# Sequence Changes at the Interface of a Minibinder for a PIN Domain

Target, a PIN domain-containing protein from Streptomycetaceae: MSGGYILDHTAVRALALGRPYMVARVIRSAQTAVPLYVPAVPFAQGLTESVLGEVYERLQDALAAPCFVFRALGEATCWSVAQIAHERATDIATAHAAHLALSTGLPVLTQQPDAYKRVDARIDTEQID
Starting design, a minibinder: FFAADLLSPEEKRETAQSLFDLNGLPPGKTAEEVKAEYQNDPGKRAEYEAQFAGLSDAAQRVIYSYLRQ

This is the structural model for those sequences.
Amino acid sequence: MSGGYILDHTAVRALALGRPYMVARVIRSAQTAVPLYVPAVPFAQGLTESVLGEVYERLQDALAAPCFVFRALGEATCWSVAQIAHERATDIATAHAAHLALSTGLPVLTQQPDAYKRVDARIDTEQID
Amino acid sequence: FFAADLLSPEEKRETAQSLFDLNGLPPGKTAEEVKAEYQNDPGKRAEYEAQFAGLSDAAQRVIYSYLRQ
Repeated sequence: MSGGYILDHTAVRALALGRPYMVARVIRSAQTAVPLYVPAVPFAQGLTESVLGEVYERLQDALAAPCFVFRALGEATCWSVAQIAHERATDIATAHAAHLALSTGLPVLTQQPDAYKRVDARIDTEQID
Repeated sequence: FFAADLLSPEEKRETAQSLFDLNGLPPGKTAEEVKAEYQNDPGKRAEYEAQFAGLSDAAQRVIYSYLRQ
């Protein structure tokens, strides 16, 4: 794994809503073969925060792009996510993205970069619209 | 993916701007400046088409859907 970005729940929602940064990021990442990692909890949370229907078709079209790498929530990861969420008083979607960021060193695409700095100052973020 | 007809006219402009910014092409231009030059200056039009030719089909579809509005 030589690069990539992690989508948090705000990035999943932004993509589902067709926000310009996320649409452009997917297009560029597909061209450059830069992986976009989608952790399970952020994915589910982003979907619940989106308006379905029109959004569903747009999201399905986006996820056809070859750059997406889904990251499931296994038992070992559950322990880490729970610990982060408890110790930093954050939601489990943020904790899942933070866990992945800490384990990979990859930046998080987010509307809320300060949320990740409060979890751990080592987490790099890129602000999205 | 990202068929151009799924984007509103304003989304096309904003997405084109983001594509210019992320790709660094054309450097230092707003999407509105590029559109005006593309439509009104045959030399710039040719220059831009050459610059965009290396981008993916998806990027080019969005960019030209905006520039040709």

The target surface considered here is built mainly from helices. It includes Leu15, Pro20, Tyr21, the run from Val23 to Arg28, Gln31 and Ala62, with Gly18, Arg19 and Asp129 contributed by loops. Oily patches therefore lie beside charged arginines and an acidic residue.

The starting design meets this surface with an N-terminal loop, its first helix and a second region around residues 54 to 58. In the loop, binder Phe1 and Phe2 both pack against target Ile27. Along helix 1, Thr15 touches Val23, Leu19 covers Ala24 and Ile27, and Leu22 lies against Ala24 and Arg25. Asn23 hydrogen-bonds to Arg28 at the end of the helix. Further along, the backbones of Gly54 and Ser56 hydrogen-bond to Gln31, and Ala58 rests on Ile27.

Every structure and every verdict on binding below comes from computed prediction; none has been measured. Each trial is compared with the working design, the best predicted so far.

## 1. Trial 1: F2I and N23L

In simulations of the complex with the target, the variant carrying F2I and N23L is predicted to bind less favorably than the working design. In the working design, binder Phe2 packs on target Val23, Val26, Ile27 and Ala62, and its backbone hydrogen-bonds to Asp61. Asn23 hydrogen-bonds to Arg28. The model places neither replacement with confidence. Isoleucine gives up an aromatic ring, and leucine puts an oily group beside a charged arginine; either may contribute, but the pair cannot be separated. The starting design stays in place.

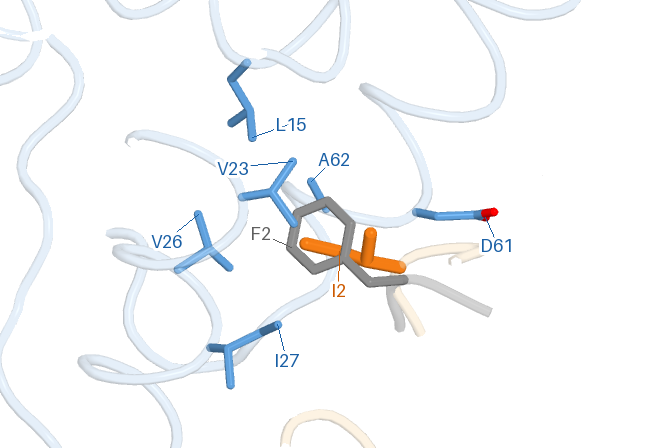
Close-up of F2I, with the old side chain in gray, the new one in orange and target residues in blue, including Phe2's neighbors Val23, Val26, Ile27 and Ala62. Throughout, dashed lines are the polar contacts of just the one model drawn; the text counts only contacts that most of the models share.

## 2. Trial 2: L22M

Within the binder, the L22M change is not predicted to alter affinity for the target appreciably. Leu22, near the end of helix 1, packs on target Ala24 and Arg25, and its backbone hydrogen-bonds to Arg28. Met22 packs on Tyr21, Ala24, Arg25 and Arg28, but that backbone bond is no longer seen. Contacts from binder Ala3 and Leu6 to Asp61 also disappear. The longer side chain probably reaches more of the surface, with these losses offsetting the benefit. The swap is not carried forward.

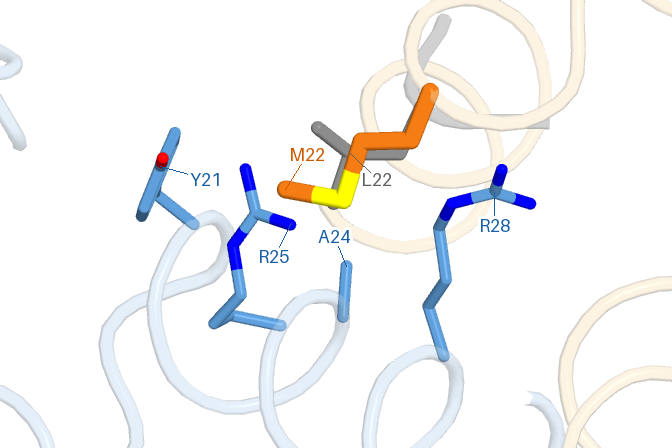
Close-up of L22M, with target residues Tyr21, Ala24, Arg25 and Arg28.

## 3. Trial 3: A58D

As a variant of the working design, A58D is predicted to be an equally effective binder of the target. Binder Ala58 sits in helix 4 and packs on target Ile27; Asp58 keeps that contact. Elsewhere, Glu11 loses its salt bridge with target Arg58, and the contacts of Ala3 and Leu6 with Asp61 go as well. The preserved packing on Ile27 may explain why so little changes. The working design keeps Ala58.

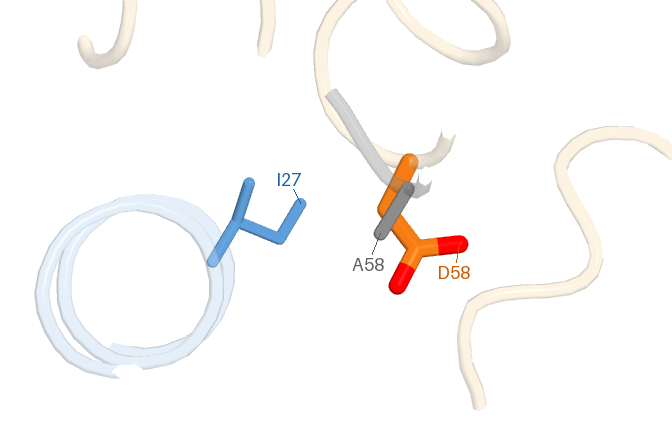
Close-up of A58D, with target residue Ile27.

## 4. Trial 4: S18Y

In simulations of the complex with the target, the S18Y variant is predicted to bind far more favorably than the working design. Ser18, on helix 1, lies near target Pro20, Tyr21 and Ala24 but makes little contact with them. Tyr18 packs on Pro20, Tyr21 and Asp129, and also hydrogen-bonds to Asp129. A large aromatic side chain with a polar hydroxyl plausibly suits a site that pairs a proline and a tyrosine with an acid. The gain comes despite the loss of Glu11's salt bridge with target Arg58, and despite binder Glu14 now lying near the like-charged Asp129. S18Y enters the working design.

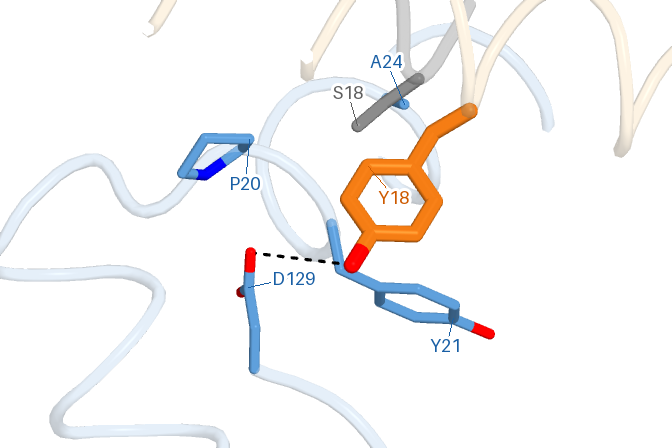
Close-up of S18Y, with target residues Pro20, Tyr21, Ala24 and Asp129.

## 5. Trial 5: A58D

Within the binder, the A58D change, now made alongside Tyr18, is again predicted to leave affinity for the target about the same. Both Ala58 and Asp58 pack on target Ile27, and no other contact changes. The retained contact again offers a likely reason for the neutral result. Ala58 remains.

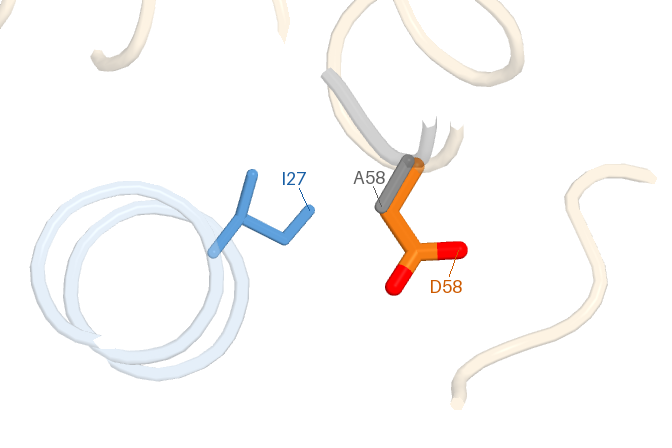
Close-up of A58D beside target residue Ile27, in the design that carries Tyr18.

## 6. Trial 6: L22E

As a variant of the working design, L22E is predicted to be a far weaker binder of the target. Leu22 now packs on target Ala24, Arg25 and Arg28, whereas the model finds no reliable placement for Glu22. A negative charge might seem welcome beside two arginines, but the position probably depends more on oily packing than on charge. Leu22 is kept.

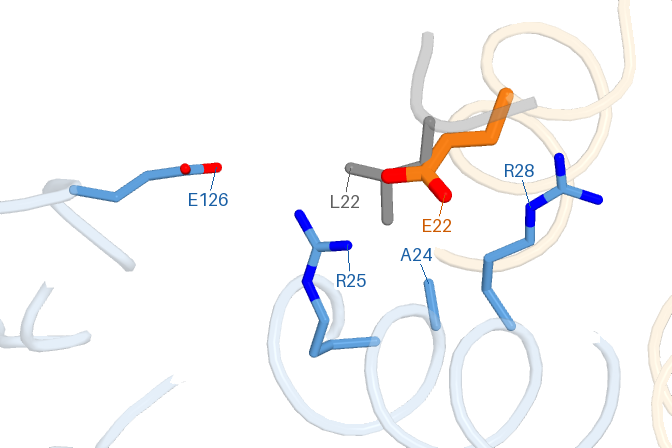
Close-up of L22E, with target residues Ala24, Arg25, Arg28 and Glu126.

## 7. Trial 7: N23W

In simulations of the complex with the target, the N23W variant is predicted to bind less favorably than the working design. At the end of helix 1, Asn23 packs on target Arg28 and hydrogen-bonds to it. Trp23 spreads over Ile27, Arg28 and Gln31 but makes no such bond, and Tyr18 loses its own hydrogen bond to Asp129. A broad, mostly oily side chain is probably a poor match for the charged and polar groups here, even though it touches more of the target. Asn23 stays.

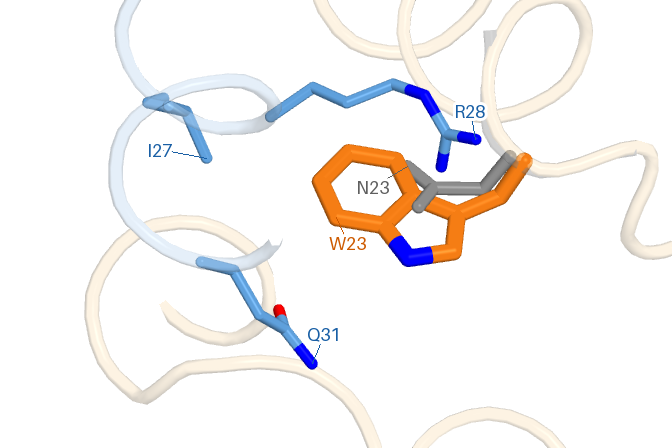
Close-up of N23W, with target residues Ile27, Arg28 and Gln31.

## 8. Trial 8: L22M

Within the binder, the L22M change, repeated now that Tyr18 is present, is predicted to increase affinity for the target. Leu22 packs on target Ala24, Arg25 and Arg28. Met22 keeps all of these, adds Tyr21, and gains a backbone hydrogen bond to Arg28. The long, flexible, oily side chain probably follows this mixed surface well. Unlike in the earlier test of the same swap, no contacts are lost elsewhere. L22M joins S18Y in the working design.

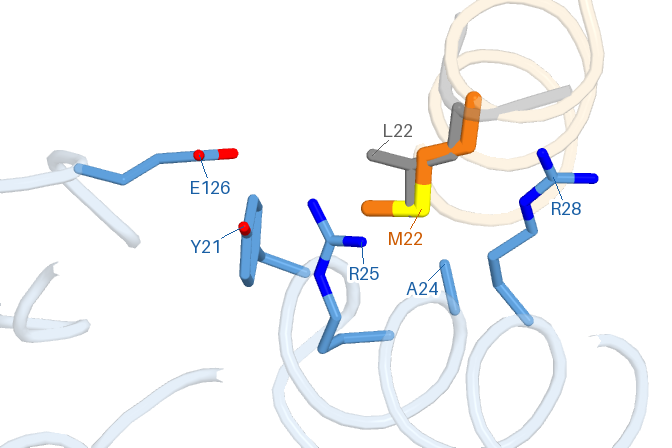
Close-up of L22M in the design that carries Tyr18, with target residues Tyr21, Ala24, Arg25, Arg28 and Glu126.

## 9. Trial 9: M22Q and N23F

As a variant of the working design, the double swap M22Q and N23F is predicted to be a far weaker binder of the target. Gln22 still packs on target Ala24, Arg25 and Arg28 and keeps the backbone bond to Arg28, but it loses Tyr21. Phe23 packs on Arg28 and Gln31 without Asn23's hydrogen bond to Arg28. Tyr18's hydrogen bond to Asp129 also goes, while Gly54's backbone gains one to Gln31. Replacing an oily side chain with a polar one at 22 may hurt, but the two swaps cannot be told apart. Neither is kept.

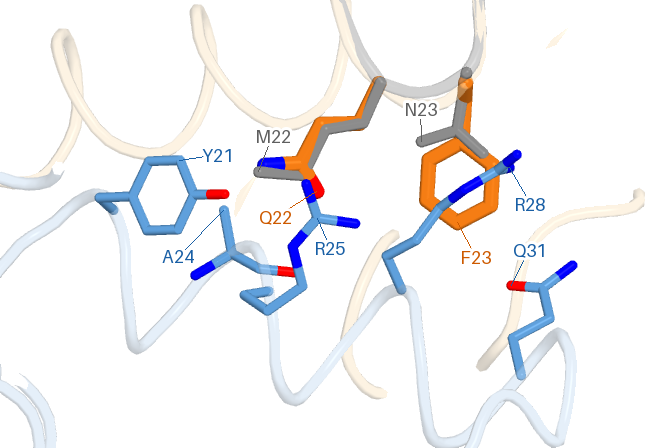
Close-up of M22Q and N23F, with target residues Tyr21, Ala24, Arg25, Arg28 and Gln31.

## 10. Trial 10: A58G

In simulations of the complex with the target, the A58G variant is predicted to bind far less favorably than the working design. Ala58 packs on target Ile27, but Gly58 has almost no contact with it, and Phe2 loses its touch on Val23. Glycine has no side chain to offer Ile27, which probably accounts for part of the drop. Ala58 remains.

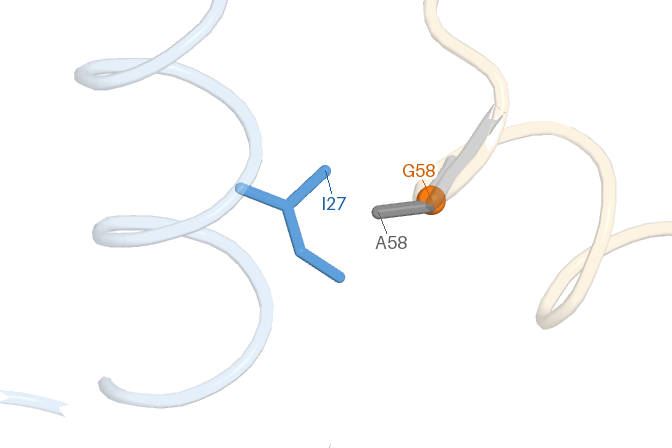
Close-up of A58G, with target residue Ile27.

## 11. Trial 11: Y18W and N23V

Within the binder, the combined Y18W and N23V change is predicted to decrease affinity for the target. Trp18 still packs on target Pro20 and Tyr21 and hydrogen-bonds to Asp129, but it gives up packing on Ala24 and Asp129. Val23 packs on Arg28 without Asn23's hydrogen bond. New contacts from Phe1, Thr15 and Leu19 do not rescue the prediction. The oily valine may suit Arg28 poorly, though the share due to each swap is unknown. Tyr18 and Asn23 stay.

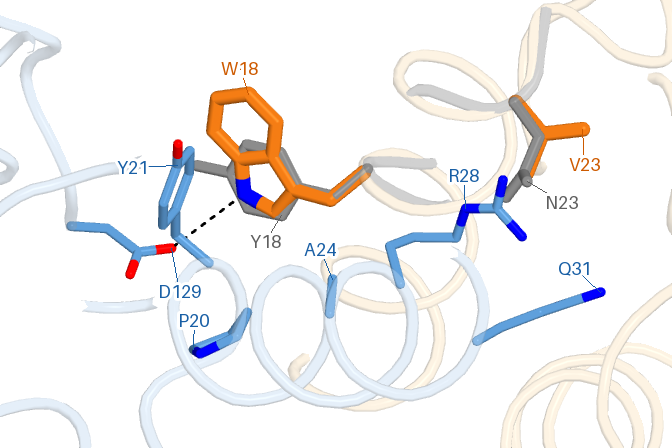
Close-up of Y18W and N23V, with target residues Pro20, Tyr21, Ala24, Arg28, Gln31 and Asp129.

## 12. Trial 12: T15P

As a variant of the working design, T15P is predicted to be a far weaker binder of the target. Thr15 lies within helix 1 and packs on target Val23 and Ala24. The model cannot settle Pro15 at the interface. Proline generally disrupts a helix when placed inside one, so the swap probably disturbs the segment that carries much of the contact surface. Thr15 is retained.

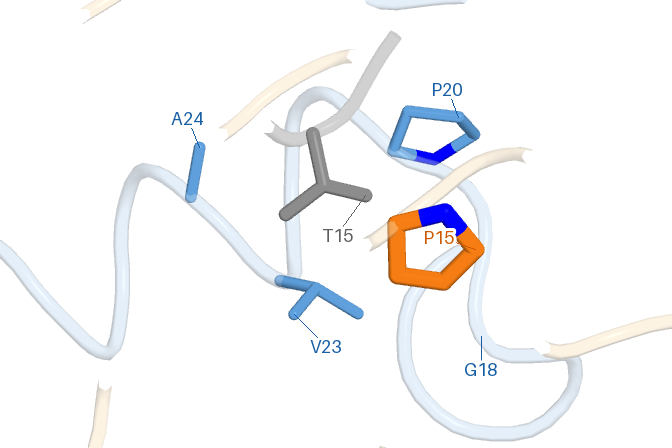
Close-up of T15P, with target residues Gly18, Pro20, Val23 and Ala24.

## 13. Trial 13: L19M and M22A

In simulations of the complex with the target, the variant with L19M and M22A is predicted to bind far less favorably than the working design. Leu19 packs on target Ala24 and Ile27, while Met22 covers Tyr21, Ala24, Arg25 and Arg28 and adds its backbone bond to Arg28. Neither new residue has a dependable predicted position. Alanine is too short to replace methionine's reach, a likely contributor, but the effect of L19M cannot be isolated. Both original residues stay.

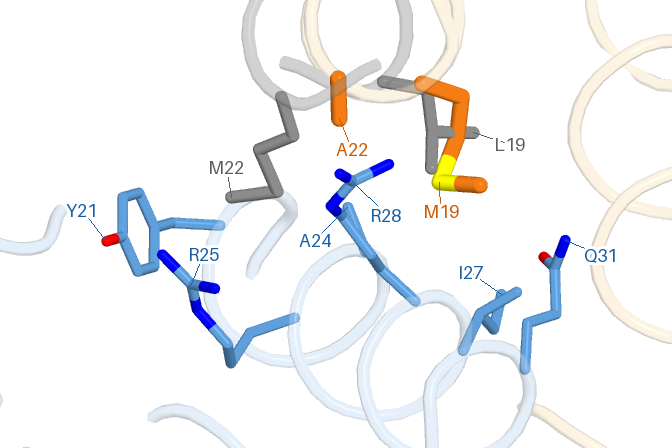
Close-up of L19M and M22A, with target residues Tyr21, Ala24, Arg25, Ile27, Arg28 and Gln31.

## 14. Trial 14: L55P

Within the binder, the L55P change is predicted to decrease affinity for the target. Residue 55 lies in the loop between Gly54 and Ser56. Both Leu55 and Pro55 only graze target Gln31, so the contacts do not explain the decline. Proline's rigidity may disfavor the loop's shape, but this remains a guess. Leu55 is kept.

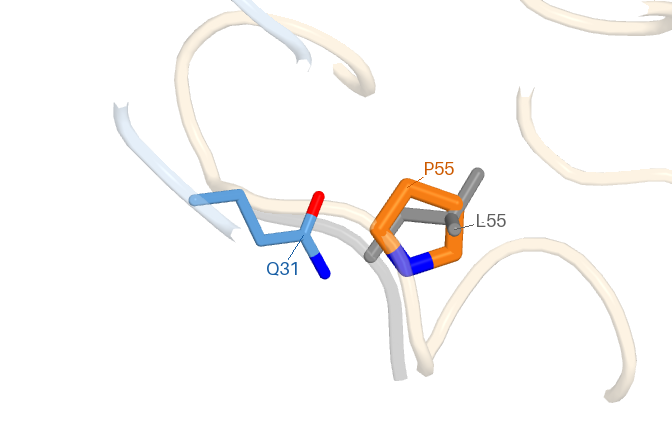
Close-up of L55P, with target residue Gln31.

## 15. Trial 15: N23T and P26V

As a variant of the working design, the double swap N23T and P26V is predicted to be a stronger binder of the target. Thr23 still packs on target Arg28 but lacks Asn23's hydrogen bond. Residue 26, in the loop after helix 1, has no lasting target contact as either proline or valine. Leu19 gains packing on Arg28, and Gly54's backbone gains a hydrogen bond to Gln31. Against this, Tyr18 loses its hydrogen bond to Asp129 and its contact with Ala24. Small, polar threonine may sit comfortably beside Arg28, but the contacts do not show which swap matters. Both enter the working design.

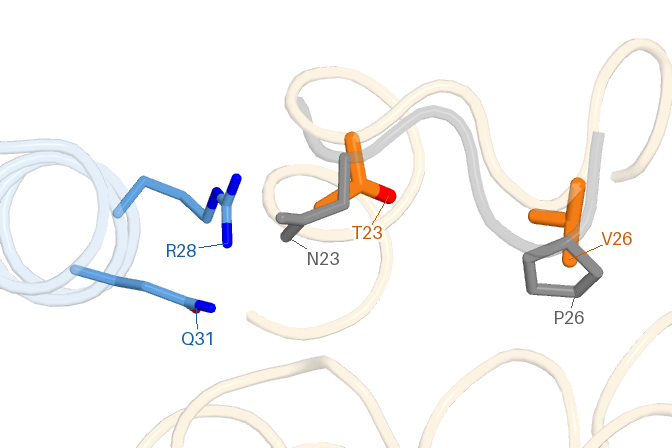
Close-up of N23T and P26V, with target residues Arg28 and Gln31.

## 16. Trial 16: T15W

In simulations of the complex with the target, the T15W variant is predicted to bind far less favorably than the working design. Thr15 packs on target Pro20, Val23 and Ala24, while Trp15 finds no trustworthy placement. The tryptophan is probably too large for the space that threonine fills. Thr15 stays.

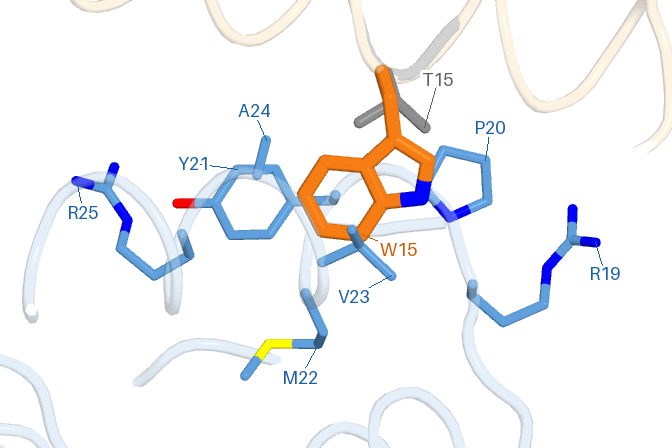
Close-up of T15W, with the variant laid onto the earlier design's pose, and target residues Arg19 to Arg25.

## 17. Trial 17: T15E

Within the binder, the T15E change is predicted to decrease affinity for the target by a large margin. It replaces the same Thr15 contacts with Pro20, Val23 and Ala24, and Glu15 has no settled position in the model. A charged side chain is probably ill suited to this largely oily patch. The working design is unchanged.

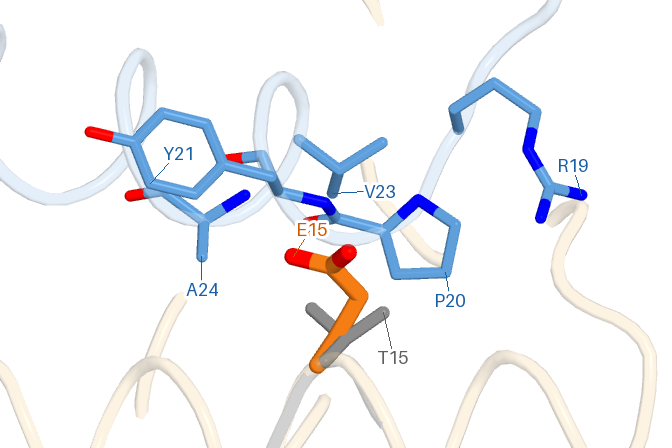
Close-up of T15E, with the variant laid onto the earlier design's pose, and target residues Arg19, Pro20, Tyr21, Val23 and Ala24.

## 18. Trial 18: F1L and M22Q

As a variant of the working design, the double swap F1L and M22Q is predicted to be a far weaker binder of the target. Phe1, in the N-terminal loop, packs on target Leu15, Val23, Val26 and Ala62; Leu1 keeps only Val26 and Ala62. Gln22 holds Ala24, Arg25 and Arg28 but loses Tyr21, and Tyr18 no longer packs on Asp129. Both swaps give up oily contact, a plausible cause, though their shares remain unknown. Neither is adopted.

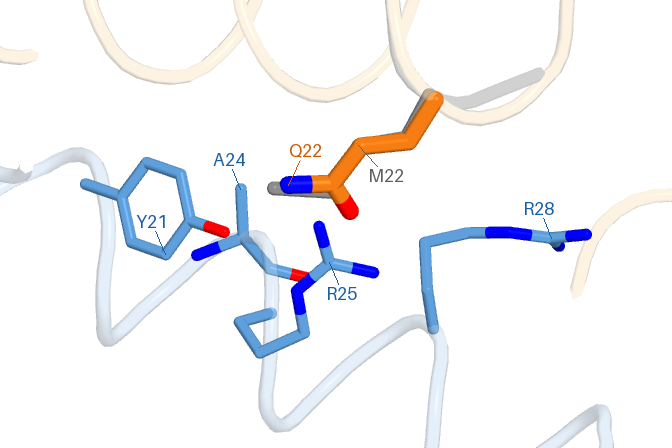
Close-up of M22Q, with target residues Tyr21, Ala24, Arg25 and Arg28.

## The final design

The best design overall is the one reached in trial 15. It carries S18Y, L22M, N23T and P26V, and is predicted to bind far more strongly than the starting design.

Final design: FFAADLLSPEEKRETAQYLFDMTGLVPGKTAEEVKAEYQNDPGKRAEYEAQFAGLSDAAQRVIYSYLRQ

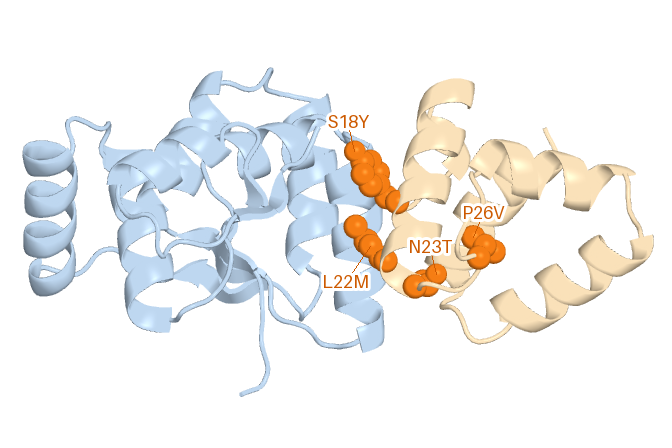
The whole final complex, with the target in pale blue, the binder in pale orange, and the side chains that differ from the start shown as orange spheres.

## What this target wants from a binder

The predictions favor a binder that lays one helix along target residues 20 to 28 and supports it with oily contacts from the N-terminal loop and helix 4. Position 18 favors a large aromatic side chain with a polar group: tyrosine brings the clearest gain over serine, packing on Pro20, Tyr21 and Asp129. Tryptophan there was tried only together with N23V, so its own merit is open.

Position 22 favors a long, flexible, oily side chain that spans Tyr21, Ala24 and the arginines. Methionine helps once Tyr18 is present, having been neutral before. Glutamate is strongly disfavored, and glutamine and alanine appear only in pairs that fare far worse. Position 15 favors threonine, since proline, tryptophan and glutamate each cause a large predicted loss.

At position 23, beside Arg28, a small polar residue looks preferable. Tryptophan alone is unfavorable, and leucine, phenylalanine and valine occur only in weaker pairs. Threonine's success came with P26V, so its credit is shared. Position 58 needs a side chain that touches Ile27: alanine and aspartate serve about equally, while glycine does not.

Phe1, Phe2 and Leu19 supply oily contacts worth keeping, although their replacements were tested only in combination. Leu55 is also best left alone, for reasons the contacts do not reveal. Above all, the predictions advise against charge or excess bulk at position 15, charge at position 22, and proline within the contact helix.